Researcher: The target is a DUF7793 domain-containing protein from Chitinimonas, possibly just one domain of it, and the binder is a nanobody.

Target: MQNTPYPLVWLGDEGILRIDYGRNPRIDLAAISSANAQHRALSLTPRPVLIRGEGTLTSTSEAEAFSISAPVCAITTAVALMQPNLAARLAVKLYLIYHRPPYPCQAFDDEAQALAWLSQYLPAMPENTAGG

Starting nanobody: EVQLQESGGGLVQAGGSLRLSCAASGRTSSLSAMGWFRQAPGKEREFVAEIFWSSGRTYYADSVKGRFTISRDNAKNTVYLQMNSLKPEDTAVYYCAATLSDSKSGPYWGQGTQVTVSS

Predicted structure:
């Protein structure tokens, strides 16, 4: 029995926030609210976000409305949505058409490409980097 | 969980320099990022600089790039902000902030230290 409930949320060393909803997620308001609270606790500044799940993805209308609400937009600079299969791809496409998120939001089937794309939304590097 | 204590603020003339320090105590083994924010009277708190604890990667607000440098001393759980070429617009209360990788109760904030830059 696993004792780590989804969604799993962590901030990478490069500043990209990850949210993993697990296998066959049902993303309801409680799940997305938990992810948002964890994101806020883990980050000092707004972050680009990578979102993933495996298998069949479902979401409630309340969760989808929350995803474009002020609590999310205030801490999110961009979202990459992983689409591991055809059903996920369709769900993501319909979500984007219907909700039109106010932040850059794009679907990917390759995580390395998603992370490269998200890196554009990290803060710019300083002119004189001292290291450290 | 984590307590943050700022020091090093004060009054300085435009063009001058100050170095702020912030020491973290308490549950510091899982420090993830530390940084500095500032708040001038009548304005919202704004981001200044951030350093990721394990990697040392840094980020700066556009308004301070090239003038301010954030650094850390992992052994002392302390972050520094070297502020050069100070302008009157830099006048604010400077707050230290931190996150823990395994805590859902962050971010944590210090009480702030006043920096005043006179022209």
């Amino acid at each position: 029995m696993q004792n780590t409930p989804y969604p799993l949320v962590w901030l990478g060393d490069e500043g990209i926030l990850r949210i993993d909803y697990g296998r066959n997620p049902r993303i309801d308001l409680a799940a997305i609210s938990s992810a948002n609270a964890q994101h806020r606790a883990l980050s000092l500044t707004p972050r680009p976000v990578l979102i993933r799940g495996e298998g069949t993805l479902t979401s409630t209308s309340e969760a989808e409305a929350f995803s474009i609400s002020a609590p999310v937009c205030a801490i999110t600079t961009a979202v990459a949505l992983m689409q591991p299969n055809l059903a996920a791809r369709l769900a993501v496409k319909l979500y984007l058409i219907y909700h039109r998120p106010p932040y850059p939001c794009q679907a990917f089937d390759d995580e390395a490409q998603a992370l490269a794309w998200l890196s554009q939304y990290l803060p710019a590097m300083p002119e004189n980097t001292a290291g450290g | 969980e984590v307590q943050l204590q700022e020091s090093g603020g004060g009054l300085v003339q435009a063009g001058g320099s100050l170095r702020l320090s912030c020491a973290a105590s308490g549950r510091t083994s899982s420090l993830s990022a530390m940084g500095w924010f500032r708040q001038a009277p009548g304005k919202e708190r704004e981001f200044v600089a951030e350093i990721f604890w394990s990697s040392g990667r840094t980020y700066y607000a556009d308004s301070v790039k090239g003038r301010f440098t954030i650094s850390r001393d992992n052994a002392k759980n302390t972050v520094y902000l070297q502020m050069n070429s100070l302008k009157p617009e830099d006048t604010a209360v400077y707050y230290c902030a931190a996150t823990l990788s395994d805590s859902k109760s962050g971010p944590y904030w210090g009480q702030g230290t006043q920096v005043t830059v006179s022209s």

Where is the site?

Modeller: It spans the target's L11 to G15 turn, the helix end and loop from Q38 to R47, and a stretch around P123. Nanobody numbering runs sequentially along the chain. All structures and binding effects here are predictions, so experiments could disagree.

Researcher: Is F52H+A98L+S103M predicted to bind more strongly than the starting design?

Modeller: No, far more weakly. In CDR2, F52 rests against target L11, D13 and G15. In CDR3, A98 grazes target L44, and S103 grazes A41 and L42. The variant has no reliable pose, and no single change can be blamed.

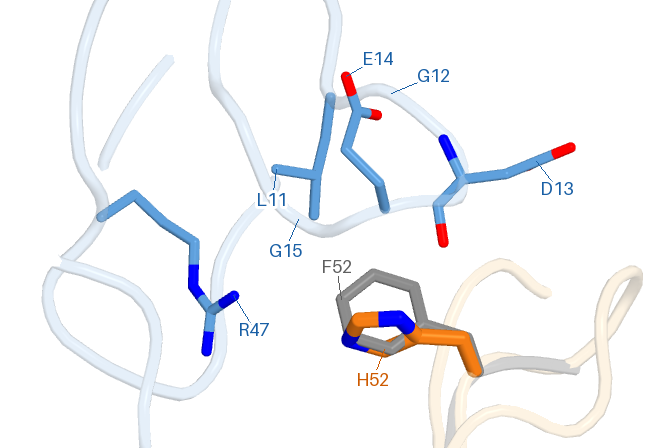
F52H overlaid on the parent's pose near target L11, D13 and G15, with the old side chain gray, the new one orange and target residues blue. Each close-up shows one of several predicted models, with close polar atoms joined by dashes; the discussion ignores those that don't recur across predictions.

Researcher: If we introduce G56N, should we expect improvement?

Modeller: No, expect no meaningful change. Neither residue at this CDR2 position keeps steady contact with the target. The neighbouring S55 gains a hydrogen bond to the target's D13 backbone, without evident benefit.

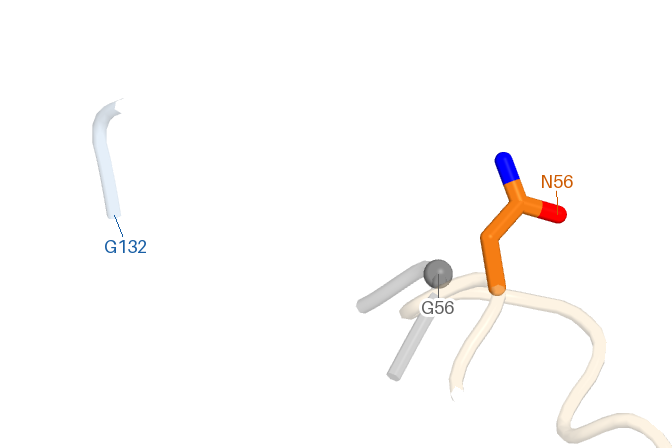
G56N, shown with target G132.

Researcher: Can you tell me whether A97I weakens binding?

Modeller: Yes, predicted binding is far weaker. A97 in CDR3 lies against target L44, as do framework F37 and several other binder residues. With isoleucine, no convincing pose remains, suggesting too little room for a branched side chain.

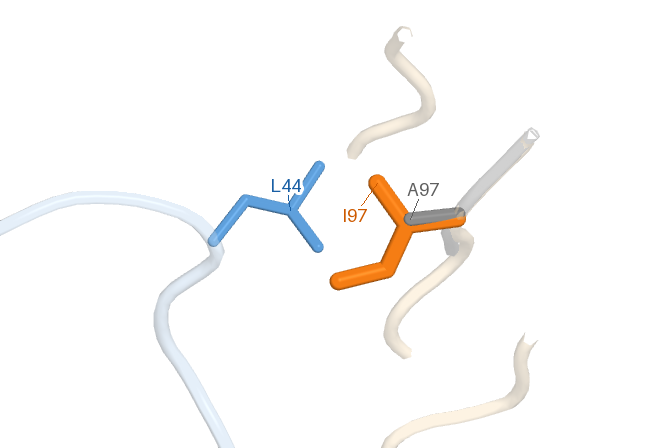
A97I overlaid on the parent's pose beside target L44.

Researcher: What's the verdict on S55T?

Modeller: Neutral, with predicted binding about the same. Threonine's extra methyl group turns a glancing CDR2 contact with target D13 into packing, but that brings no clear advantage.

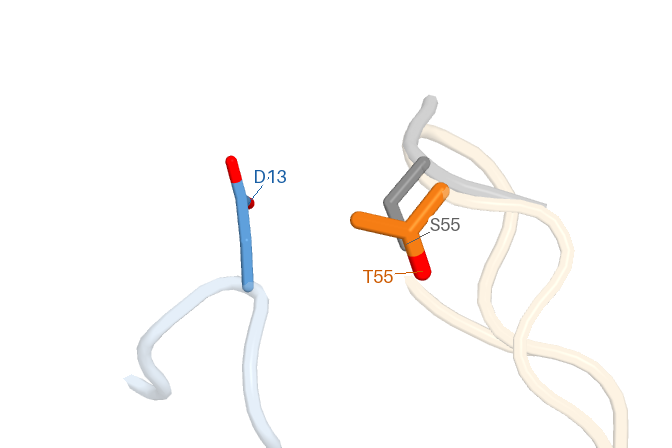
S55T beside target D13.

Researcher: Is S101R a stronger binder than the parent sequence?

Modeller: Yes, it is predicted to be stronger, and S101R joins the parent sequence. Serine and arginine at this CDR3 position both only brush target L42, so the contacts don't explain the gain.

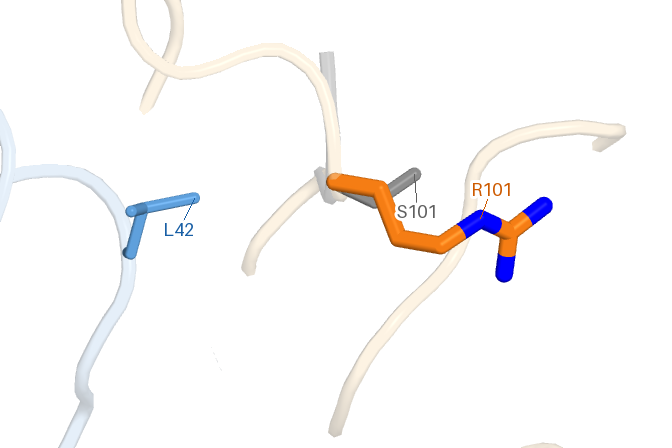
S101R beside target L42.

Researcher: Should we expect E50R+R57N+A98F to improve the binder?

Modeller: No, expect a steep decline, with no dependable pose. E50 in CDR2 packs against target L44, hydrogen-bonds to T45 and forms a salt bridge with R47. Arginine there would put like charges together, a plausible cause. However, the trial also replaces R57, which touches target E14, and enlarges A98 near target L44.

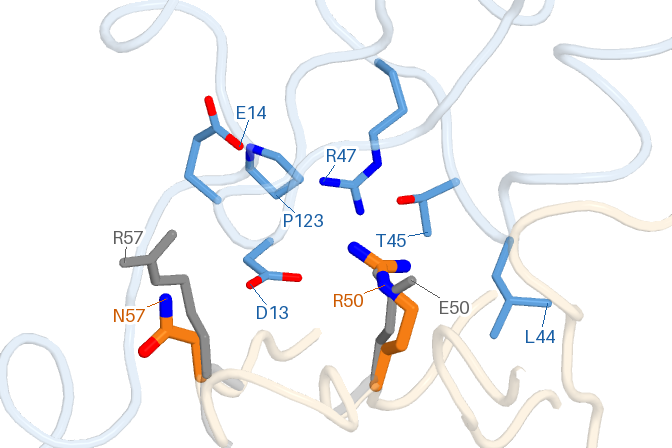
E50R and R57N overlaid on the parent's pose near target E14, L44, T45 and R47.

Researcher: Does F52K+S54Y+S55R make this a weaker binder?

Modeller: Yes, much weaker in the predictions, and its placement is uncertain. In this parent, F52 contacts target L11, G15 and R47, while both serines skim D13. Lysine removes the ring and could bring positive charge near R47, though the two bulkier CDR2 neighbours may also contribute.

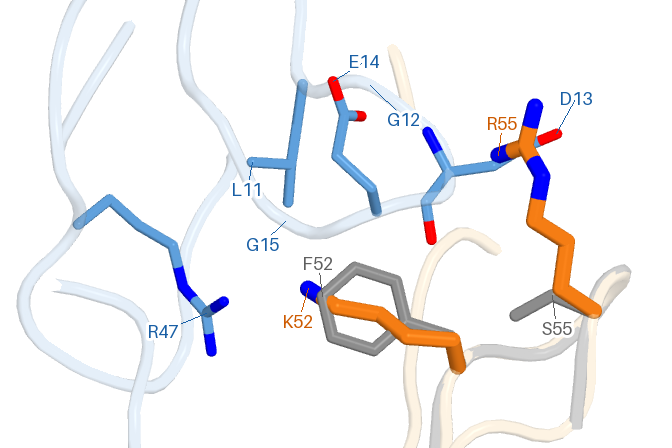
F52K and S55R overlaid on the parent's pose near target L11, D13, G15 and R47.

Researcher: What's the verdict on G106E?

Modeller: Very unfavourable, with far weaker predicted binding and no settled pose. G106 in CDR3 only just reaches target A41. Glutamate may crowd that helix, or the loop may need a backbone shape that glycine allows.

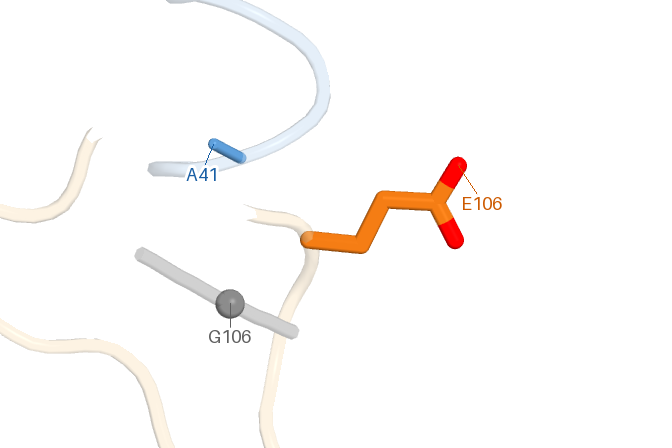
G106E beside target A41.

Researcher: Is F52Y stronger than the parent sequence?

Modeller: No, it is predicted to be far weaker. Adding just a hydroxyl to the ring lying against target L11, G15 and R47 leaves no trustworthy pose. I infer a snug spot that suits a nonpolar ring, which also fits the trials containing histidine and lysine here.

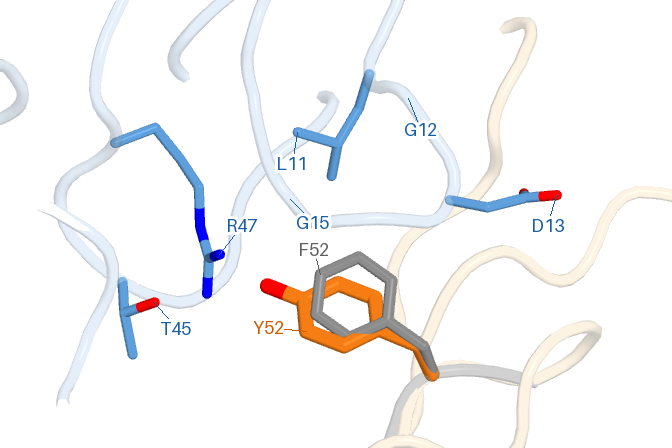
F52Y overlaid on the parent's pose near target L11, G15 and R47.

Researcher: If we introduce P107W, should binding improve?

Modeller: No, expect a large decline. P107 in CDR3 nestles against target A41 and L44, and the variant has no clear docking position. Tryptophan is much larger and lacks proline's backbone constraint, and either could matter.

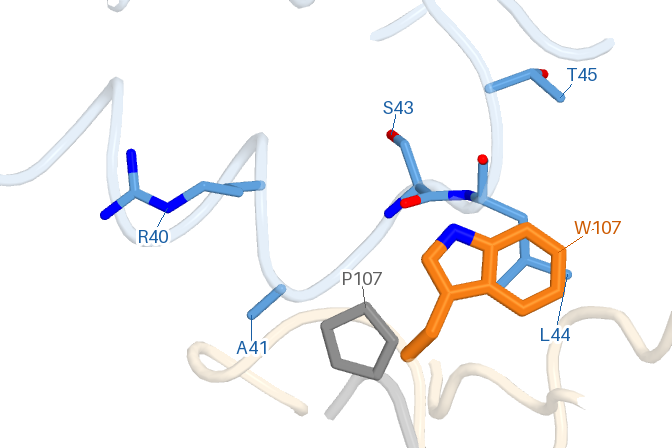
P107W overlaid on the parent's pose near target A41 and L44.

Researcher: Can you tell me whether P107E weakens binding?

Modeller: Yes, predicted binding falls sharply, again without a reliable pose. Glutamate would put charge against the target's nonpolar A41 and L44. Since two very different replacements fare alike, proline's compact, rigid ring probably matters in itself.

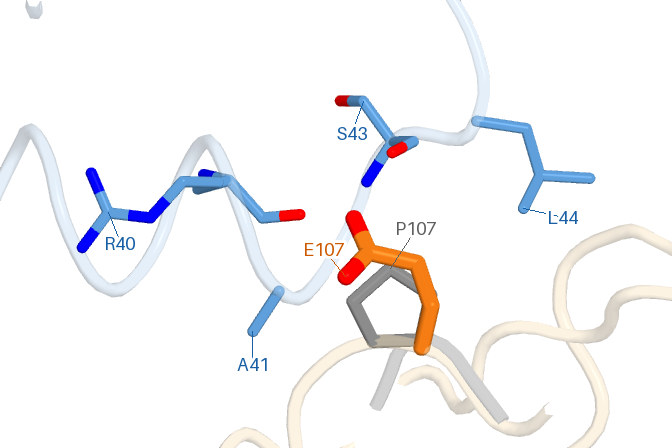
P107E overlaid on the parent's pose near target A41 and L44.

Researcher: What's the verdict on E50Y+A97W+G106Q?

Modeller: Strongly unfavourable for predicted binding, with no credible pose. The changes remove the charge that pairs with target R47, add bulk beside L44 and replace the glycine near A41. Other substitutions at binder positions 97 and 106 are damaging alone, so this trial cannot isolate the salt bridge's value.

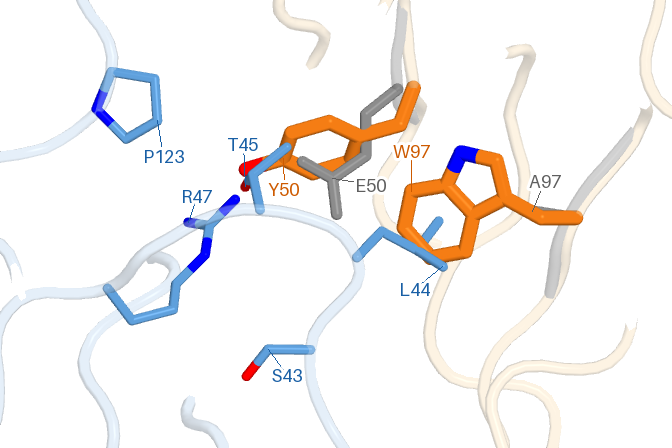
E50Y and A97W overlaid on the parent's pose near target L44, T45 and R47.

Researcher: Is R57Y a stronger binder than the parent sequence?

Modeller: No, it is predicted to be about equivalent. Tyrosine keeps arginine's packing against target E14 and also reaches N128. Binder S55 gains packing against target D13, and binder T99 a hydrogen bond to the target's L42 backbone. More contacts need not mean a better design, and positive charge here seems dispensable.

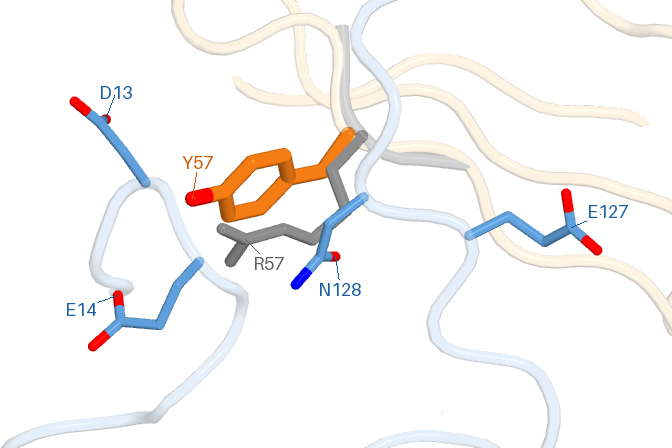
R57Y near target E14 and N128.

Researcher: Should we expect improvement from T99V+D102G+K104R?

Modeller: Yes, improvement is expected, and all three CDR3 changes enter the parent sequence. Valine keeps threonine's contacts with target L42, S43 and L44, and its nonpolar surface may suit the leucines better. D102 and K104 have no steady contacts in the parent, whereas G102 brushes target L42 and R104 packs against Q38. Binder F52 also trades contact with target R47 for D13. The credit cannot be divided among the changes.

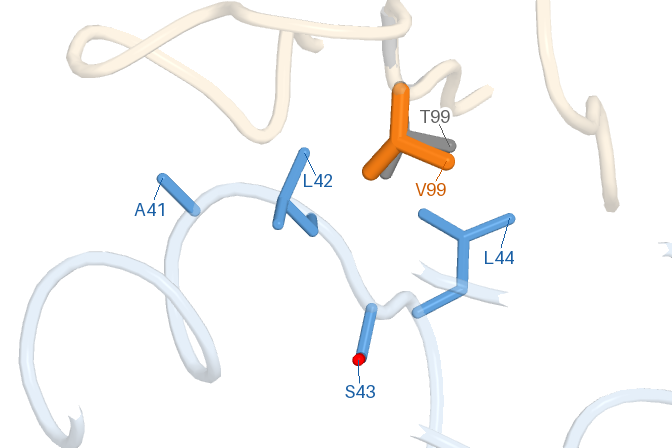
T99V beside target L42, S43 and L44.

Researcher: Does G102M+R104H+G106I weaken the binder?

Modeller: Yes, greatly, according to the predictions, and no pose is well defined. Two glycines that lightly touch the target helix, G102 at L42 and G106 at R40 and A41, become bulky, and histidine replaces the arginine against target Q38. The result fits a need for glycine at 106, but any of the three could contribute.

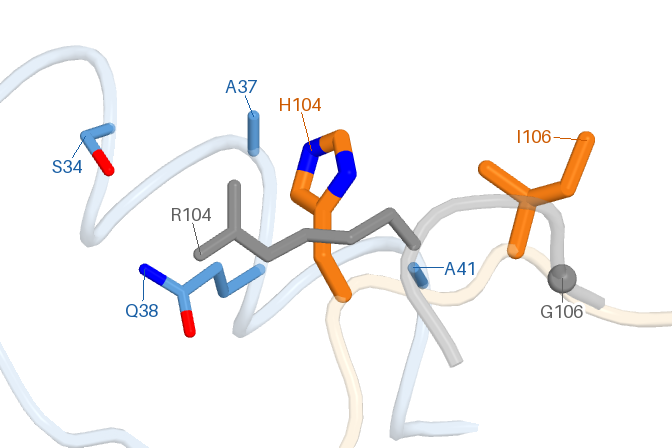
R104H and G106I overlaid on the parent's pose near target Q38 and A41.

Researcher: What's the verdict on S54R?

Modeller: Favourable: predicted binding improves, and the change is carried forward. Like serine, arginine only grazes target D13. Attraction to the acidic D13 and E14 is conceivable, but no salt bridge appears, so the contacts leave the gain unexplained.

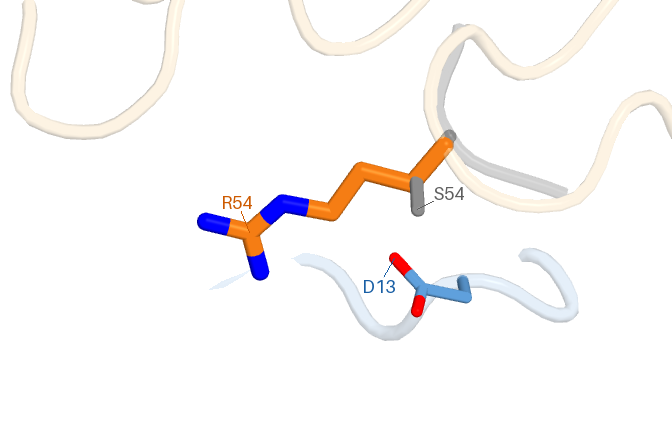
S54R beside target D13.

Researcher: Is Y59D stronger than the parent sequence?

Modeller: No, it is predicted to be weaker. Y59 in CDR2 hydrogen-bonds to the target's E14 backbone and leans on M125. Aspartate loses both contacts and touches target P123 instead, while binder F52 loses its packing against target D13. The shorter side chain probably cannot span the gap, and its charge may sit poorly near E14.

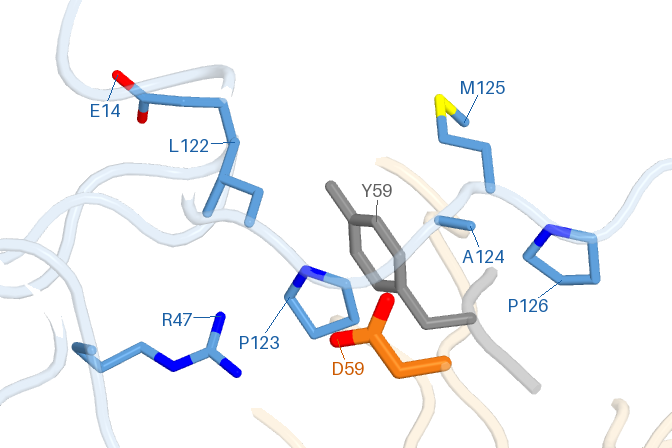
Y59D near target E14, P123 and M125.

Researcher: Which design is best overall?

Modeller: The one carrying S54R+T99V+S101R+D102G+K104R. It is predicted to bind far better than the starting design, with a confidently modelled interface.

Final nanobody: EVQLQESGGGLVQAGGSLRLSCAASGRTSSLSAMGWFRQAPGKEREFVAEIFWRSGRTYYADSVKGRFTISRDNAKNTVYLQMNSLKPEDTAVYYCAAVLRGSRSGPYWGQGTQVTVSS

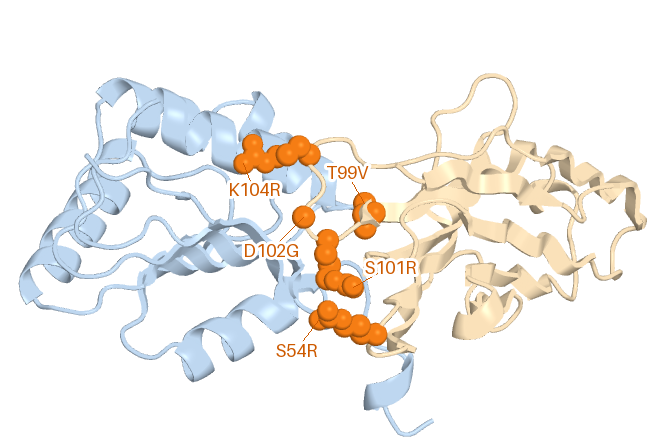
The final complex, with the target pale blue, the binder pale orange and side chains that differ from the start as orange spheres.

Researcher: What does this target want from a binder?

Modeller: The predictions favour a close fit around target L44, provided by binder F37, E50, a small A97 and V99, with framework F47 against target T45. They support keeping an acidic residue at binder position 50 to pair with target R47, although no trial changes it alone.

At the target's L11 to G15 turn, they favour phenylalanine at binder position 52 and tyrosine at 59, while 55, 56 and 57 tolerate the substitutions tried singly. Arginines at 54 and 101 help for unclear reasons, and V99, G102 and R104 help as a set. The changes to avoid are bulk at 97, polar replacements for F52, aspartate at 59, and substitutions of G106 or P107.